# Nanobody design against a tail fiber assembly protein

This site on the tail fiber assembly protein of Enterobacteriaceae is a helical surface where greasy methionines and leucines lie among glutamines and aspartates. A binder has to cover the hydrocarbon while leaving the polar groups with partners or access to water. All structures and binding outcomes here are computed, and none has been measured.

Target sequence: MKYYFLDGAFYIDGLNNHIPDNAIEISSDEYHRLFDGQANGKIISAGNDGHPVLQEPIGLTREEEVARGEQKKQSLIDSAMQSISVLQMKLLAGRMLTDAETTRLNAVLDYIDAVQVIDTSTAPDINWPDFPVV

Starting nanobody (VHH): EVQLVESGGGLVQPGGSLRLSCAASGYTGSITFAGWYRQAPGKGREFVAAIDSFGYPNYADSVKGRFTISRDNSKNTVYLQMNSLRAEDTAVYYCAALARGKDFTAYWGQGTQVTVSS

Folding the sequences together gives this model.
Amino acid sequence: MKYYFLDGAFYIDGLNNHIPDNAIEISSDEYHRLFDGQANGKIISAGNDGHPVLQEPIGLTREEEVARGEQKKQSLIDSAMQSISVLQMKLLAGRMLTDAETTRLNAVLDYIDAVQVIDTSTAPDINWPDFPVV
Amino acid sequence: EVQLVESGGGLVQPGGSLRLSCAASGYTGSITFAGWYRQAPGKGREFVAAIDSFGYPNYADSVKGRFTISRDNSKNTVYLQMNSLRAEDTAVYYCAALARGKDFTAYWGQGTQVTVSS
């Protein structure tokens, strides 16, 4: 497929009925790289020559970068706690866990502890721990 | 040792509201999960609601939309706001908490009576 870009908009030959005559052709690799960057929080903009480029979000203050880091921290903790809520309810009710369940519960709780102590003042340069695979 | 003390029970008319409190004392820094169970006369103990250390709640289907669990970490206290009370909510309500150590240990309060009666 051929991909095109004009003034912040993308067009795909074979899906779009009309592609502007002055749209710039971009490679498939470039198209996917740009959307990977957007998925990771970057902005796609038109460069000086009209080609699409990735930029960091322009105009973010240090406070805004720290707030984004805090939001991710909360999201990771919330998701991790949800993943073990049934195990904790079983224990609260006085039921026993299997060895595999106990291993997973401890691994997820340790992950949560590690995320909780992360210093977000280093945003956007934060190293998030990986969610455990157990 | 961890102690849990419930309060806020009482007699209320159908459709009324009550707020239960569970104050924890002793070693509470490792409480990972806390909640409420209830036991009506002649019945087994029934799960009502639970909340994790970050405030994420879980509810039994029978109380969803009527009860709200919350916690105040500065007071080391868990709350159960009970609205739109019905006769079938009549029970002794127990606070429970799960402490993490080398093993997980569940602690229980002595209970507080809730009676919904016309």

Numbering is sequential along each chain and follows no antibody scheme. Mutations are always in the binder, and each mutant is built on and compared with the template, the best design so far.

In the starting model, binder F33, Y37, F47, A96 and L98 gather around target Q88, M89 and L91–A93. The binder's CDR2 loop lies by target M81. From CDR3, F104 rests on target L91, L105, N106 and L109, while R100 forms salt bridges with target D110 and D113.

## 1. F33M

F33M is predicted to enhance binding greatly. At this CDR1 position, methionine lies against target Q88, M89 and L92 just as phenylalanine does, and binder A50 gains contact with M89. The flexible chain probably fits this hydrophobic patch more closely than a rigid ring. The mutant becomes the template.

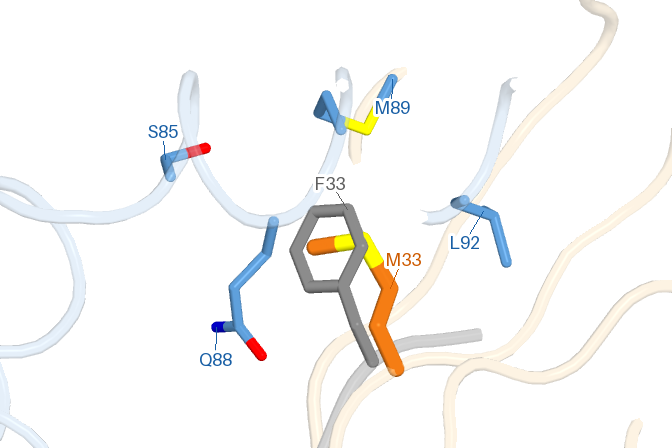
F33M beside target S85, Q88, M89 and L92, with the old side chain in gray, the new one in orange and target residues in blue. The close-ups each come from a single predicted structure, whose polar contacts are dashed; the text goes by what most predictions agree on, which may be fewer bonds.

## 2. G35V

G35V gives a much worse predicted binder. G35, in CDR1, only grazes target L92, and with valine the model finds no reliable binding mode. There may be no room for a branched side chain here, so glycine stays.

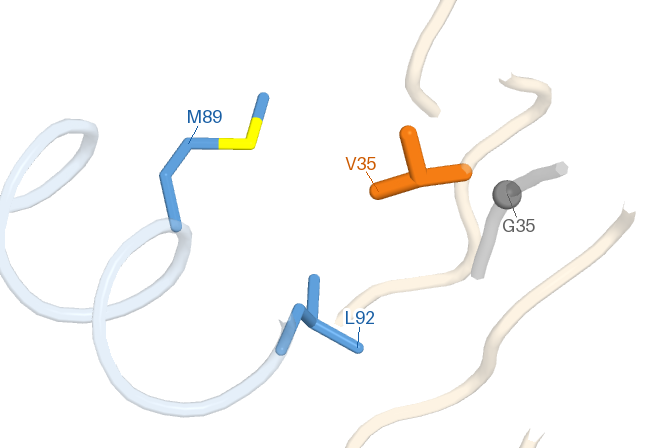
G35V near target M89 and L92.

## 3. D52N

D52N appears to compromise predicted binding severely. D52, in CDR2, rests against target M81, whereas the mutant cannot be placed with confidence. Asparagine is almost the same size but neutral, which suggests that the carboxylate matters. The template is unchanged.

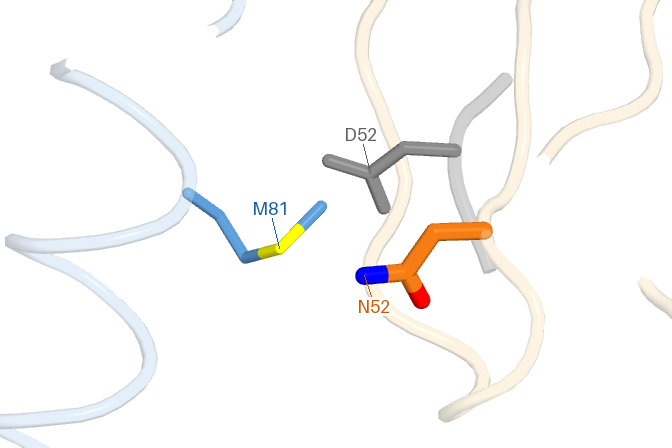
D52N near target M81.

## 4. D52I

As a result of D52I, predicted affinity falls sharply. A hydrophobic side chain might seem a natural neighbor for target M81, yet the aspartate's contact gives way to an uncertain complex. D52 is kept.

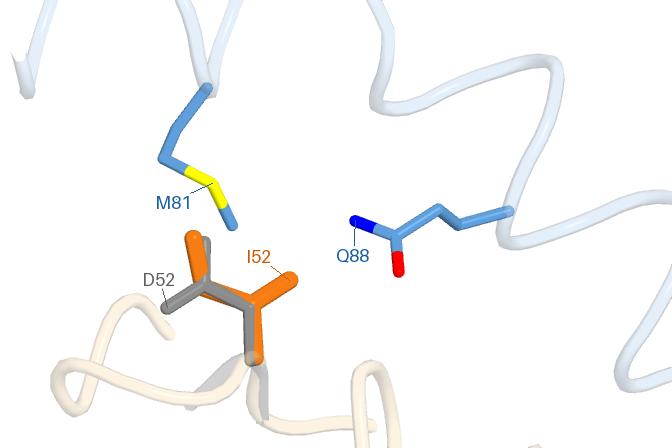
D52I laid onto the template's pose, near target M81 and Q88.

## 5. G35W

Between G35W and the template, the template has a large predicted advantage and stays. The largest side chain replaces glycine's faint contact with target L92, and no convincing complex emerges. As with valine, crowding is a plausible cause.

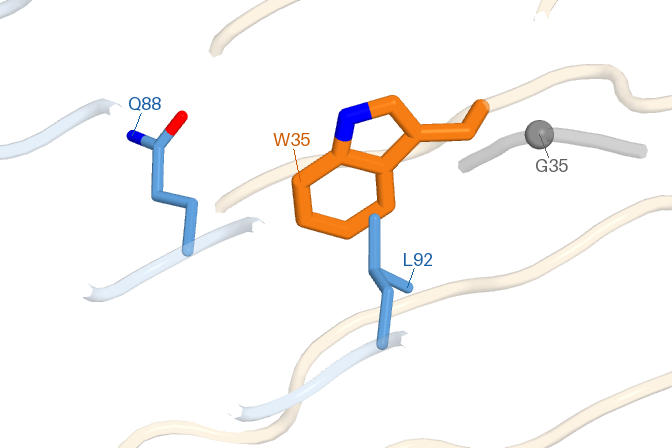
G35W near target Q88 and L92.

## 6. M33S/A106M

Modelled binding is greatly diminished by M33S/A106M. Serine removes most of the side chain covering target Q88, M89 and L92, while methionine adds bulk in CDR3 where alanine skims target L91 and L92. The mutant has no dependable pose. Either mutation could be responsible, and neither is kept.

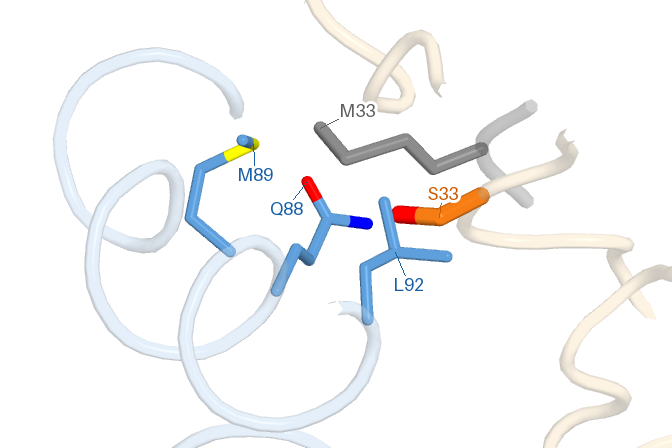
M33S, one mutation of the pair, with target Q88, M89 and L92.

## 7. T32I

T32I makes no appreciable change in predicted binding. In CDR1, threonine's hydrogen bond to target Q88 is replaced by light contact with Q88 and L109, and binder L98 gains packing on target L92. That packing may offset the lost bond. The template keeps T32.

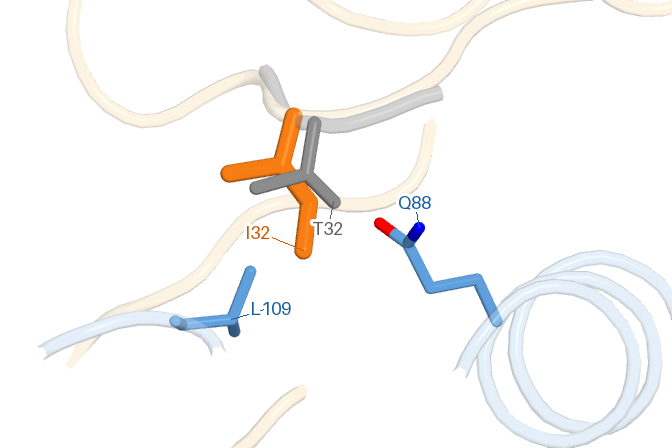
T32I beside target Q88 and L109.

## 8. S53N

S53N appears neutral in the predictions. Serine and asparagine both just brush target M81 from CDR2, so the larger polar group finds no new partner. It is not adopted.

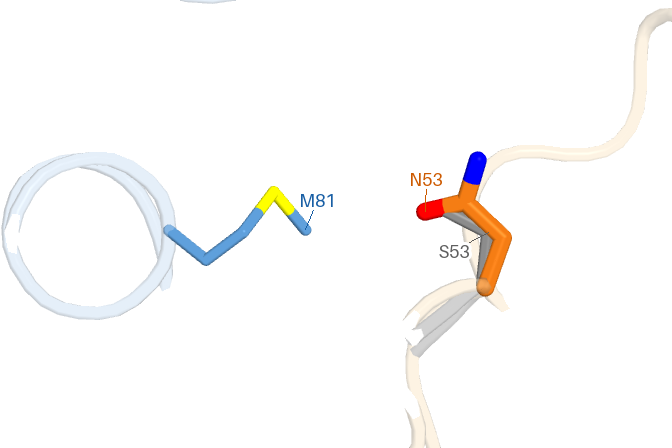
S53N near target M81.

## 9. S53L

With S53L, computed affinity holds about level. Leucine could in principle pack against target M81, but it makes only the same glancing contact as serine. S53 remains.

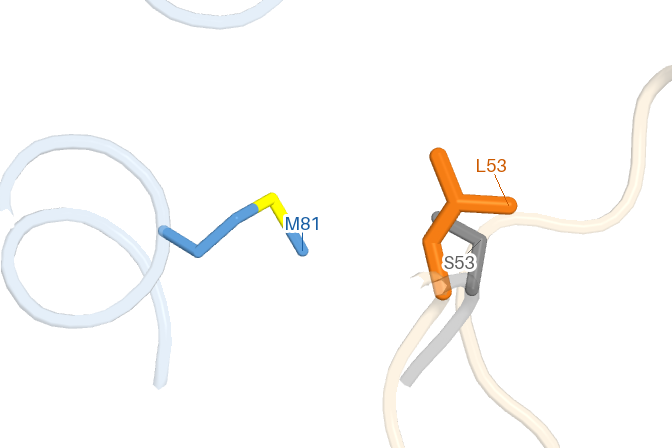
S53L near target M81.

## 10. D52L

Set against D52L, the template is far ahead in predicted binding and is retained. Aspartate's contact with target M81 again gives way to an unresolved pose. Since an amide and two hydrocarbons all fare badly, the carboxylate may help organize CDR2, although the target contacts do not explain the requirement.

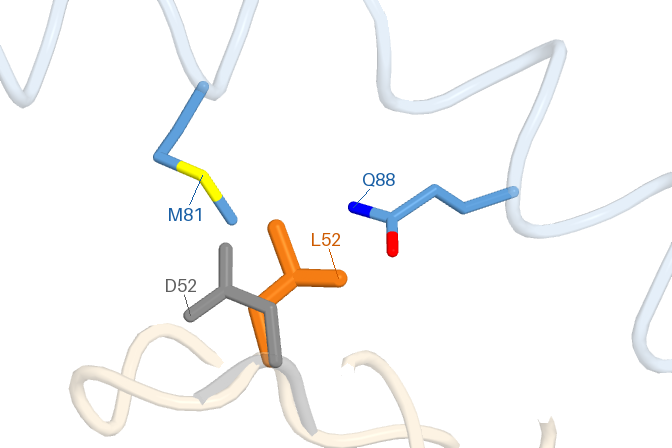
D52L laid onto the template's pose, near target M81 and Q88.

## 11. A106T

Predicted binding is enhanced by A106T. Alanine hardly reaches target L91 and L92, whereas threonine hydrogen-bonds to the L91 backbone and packs against L92. Binder framework residue Y37 also gains a hydrogen bond to the backbone of target A93. Threonine seems to suit this spot by offering a hydroxyl to the main chain and a methyl to the leucine. This mutant is the new template.

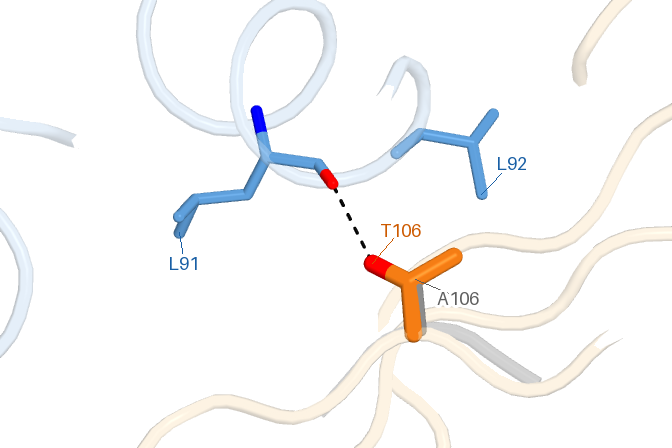
A106T beside target L91 and L92.

## 12. Y56Q

Y56Q leaves expected binding essentially unchanged. Y56, in CDR2, hydrogen-bonds to target Q82 in the starting model but has no persistent contact in the current template. Glutamine has none either, and is not carried forward.

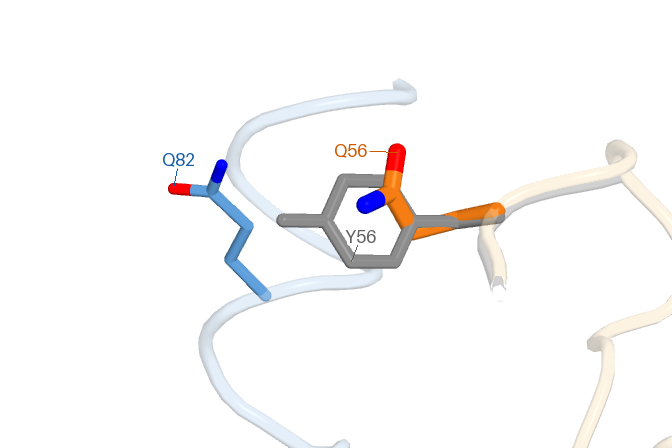
Y56Q near target Q82.

## 13. M33V/T106L

M33V/T106L appears to weaken predicted binding greatly. Valine keeps contact with target L92 but loses methionine's reach to Q88 and M89. Leucine also touches L92, but lacks the hydroxyl that bonds to the target L91 backbone. Binder L98 loses its contact with Q88 as well. The effects of the two mutations cannot be separated, and both are dropped.

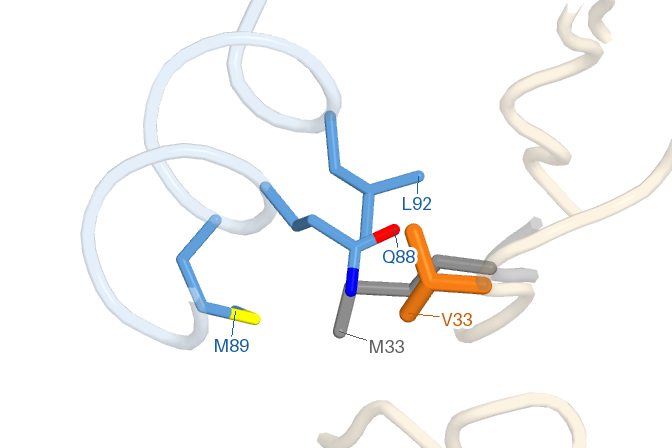
M33V, one mutation of the pair, with target Q88, M89 and L92.

## 14. T32I

When T32I is made on the template that now carries T106, predicted affinity again holds. The hydrogen bond to target Q88 gives way to slight contact with Q88 and L109, this time with no gain at binder L98. The bond therefore seems dispensable, though the template keeps it.

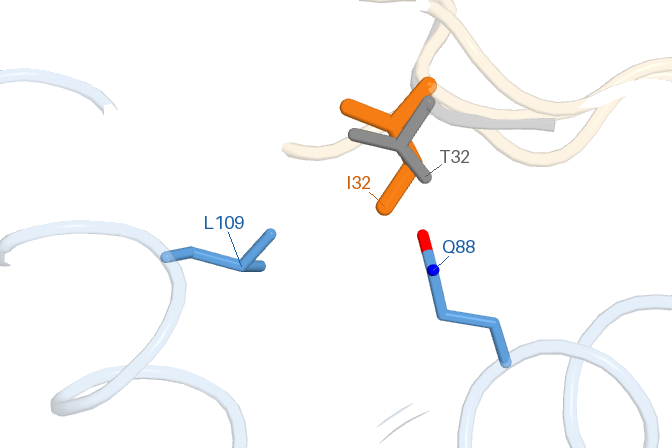
T32I beside target Q88 and L109.

## 15. S53A

S53A and the template are roughly tied in modelled binding, so serine stays. Removing the hydroxyl leaves the marginal contact with target M81 as it is. Together with asparagine and leucine, this suggests a tolerant position at the interface's edge.

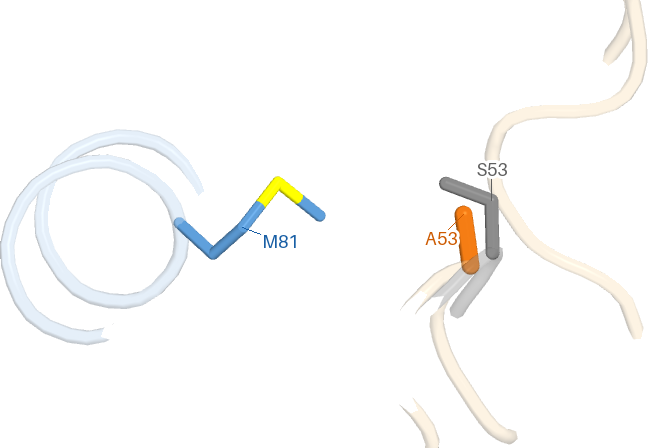
S53A near target M81.

## 16. T32S/F104L

Predicted binding is strongly diminished by T32S/F104L. In the template, T32 bonds to target Q88 and F104 spans target L91, L105, N106 and L109, but the mutant has no trustworthy placement. Because position 32 tolerates isoleucine, losing the broad aromatic ring is the likelier cause, though neither mutation is tested alone. Both are discarded.

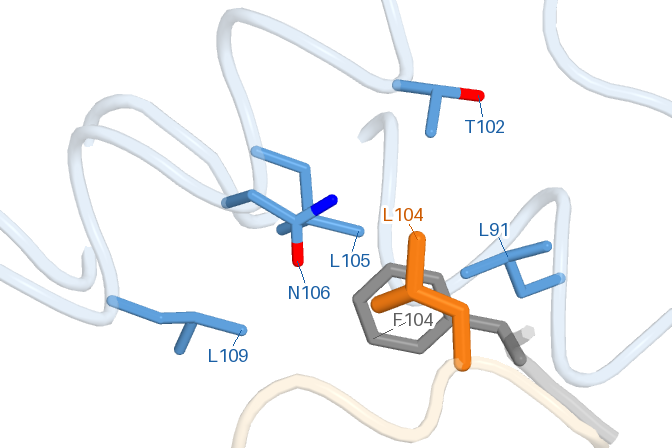
F104L, one mutation of the pair, with target L91, T102, L105, N106 and L109.

## 17. Y56E

Y56E brings no real change in predicted binding. Neither tyrosine nor glutamate holds a lasting contact with the target, so the added charge probably faces solvent. Y56 stays.

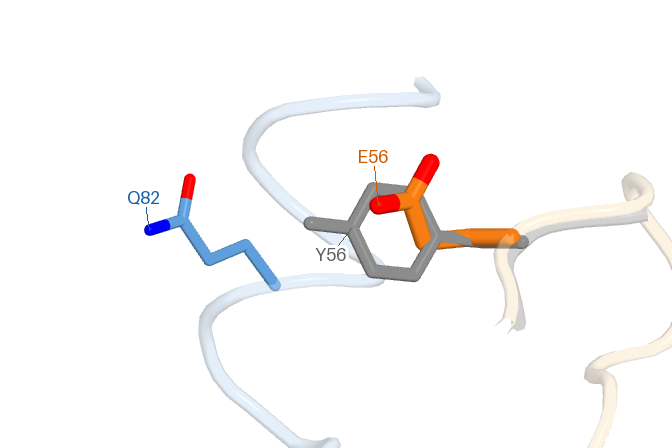
Y56E near target Q82.

## 18. F54I/N58H

F54I/N58H appears to boost predicted binding. Both positions are in CDR2. Phenylalanine contacts target I77, M81, I112 and Q116, while isoleucine keeps I77 and M81, adds D78 and gives up the other two. Histidine packs against target M89, where the template's asparagine only grazes S85 and M89. A snugger fit at either position could explain the gain, so the credit belongs to the pair, which is carried forward.

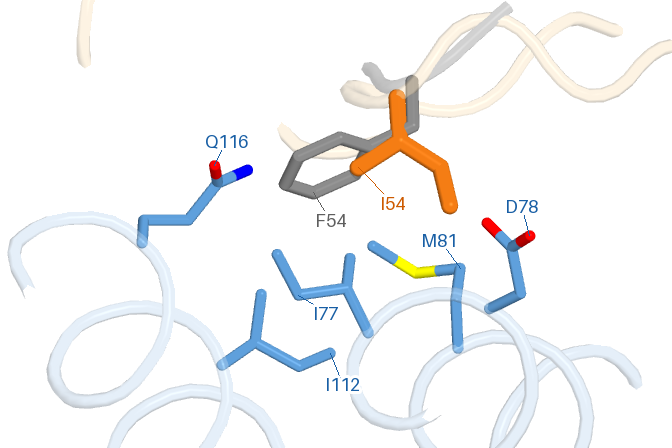
F54I, one mutation of the pair, with target I77, D78, M81, I112 and Q116.

## What the target wants from a binder

The best design overall is F33M/F54I/N58H/A106T. It has a confidently modelled interface and is predicted to bind far better than the starting nanobody.

Final sequence: EVQLVESGGGLVQPGGSLRLSCAASGYTGSITMAGWYRQAPGKGREFVAAIDSIGYPHYADSVKGRFTISRDNSKNTVYLQMNSLRAEDTAVYYCAALARGKDFTTYWGQGTQVTVSS

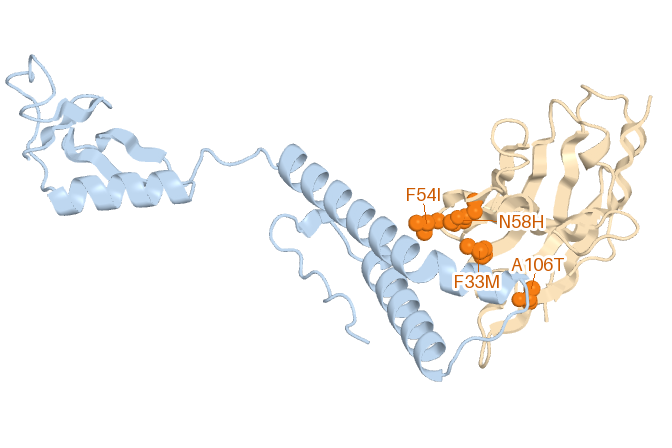
The final complex, with the target in pale blue, the binder in pale orange and side chains that differ from the start as orange spheres.

The predictions favor close cover of target M89, L91 and L92. On the binder, this means a long, flexible methionine at 33 and a threonine at 106 that both packs and bonds to the target backbone, supported by Y37, F47, A50, A96 and L98. I54 and H58 are favored together, against target I77/D78/M81 and M89 respectively. The models also retain aromatic F104 over target L105 and L109, and positively charged R100 beside target D110 and D113, although R100 is never varied.

They favor keeping glycine at binder position 35 and aspartate at 52, where every replacement tried is heavily penalized. Shortening M33 while placing a larger hydrophobe at 106 is also disfavored, as is shrinking F104, though this evidence comes only from double mutants. Positions 53 and 56 accept varied side chains, and 32 accepts isoleucine, with no predicted gain.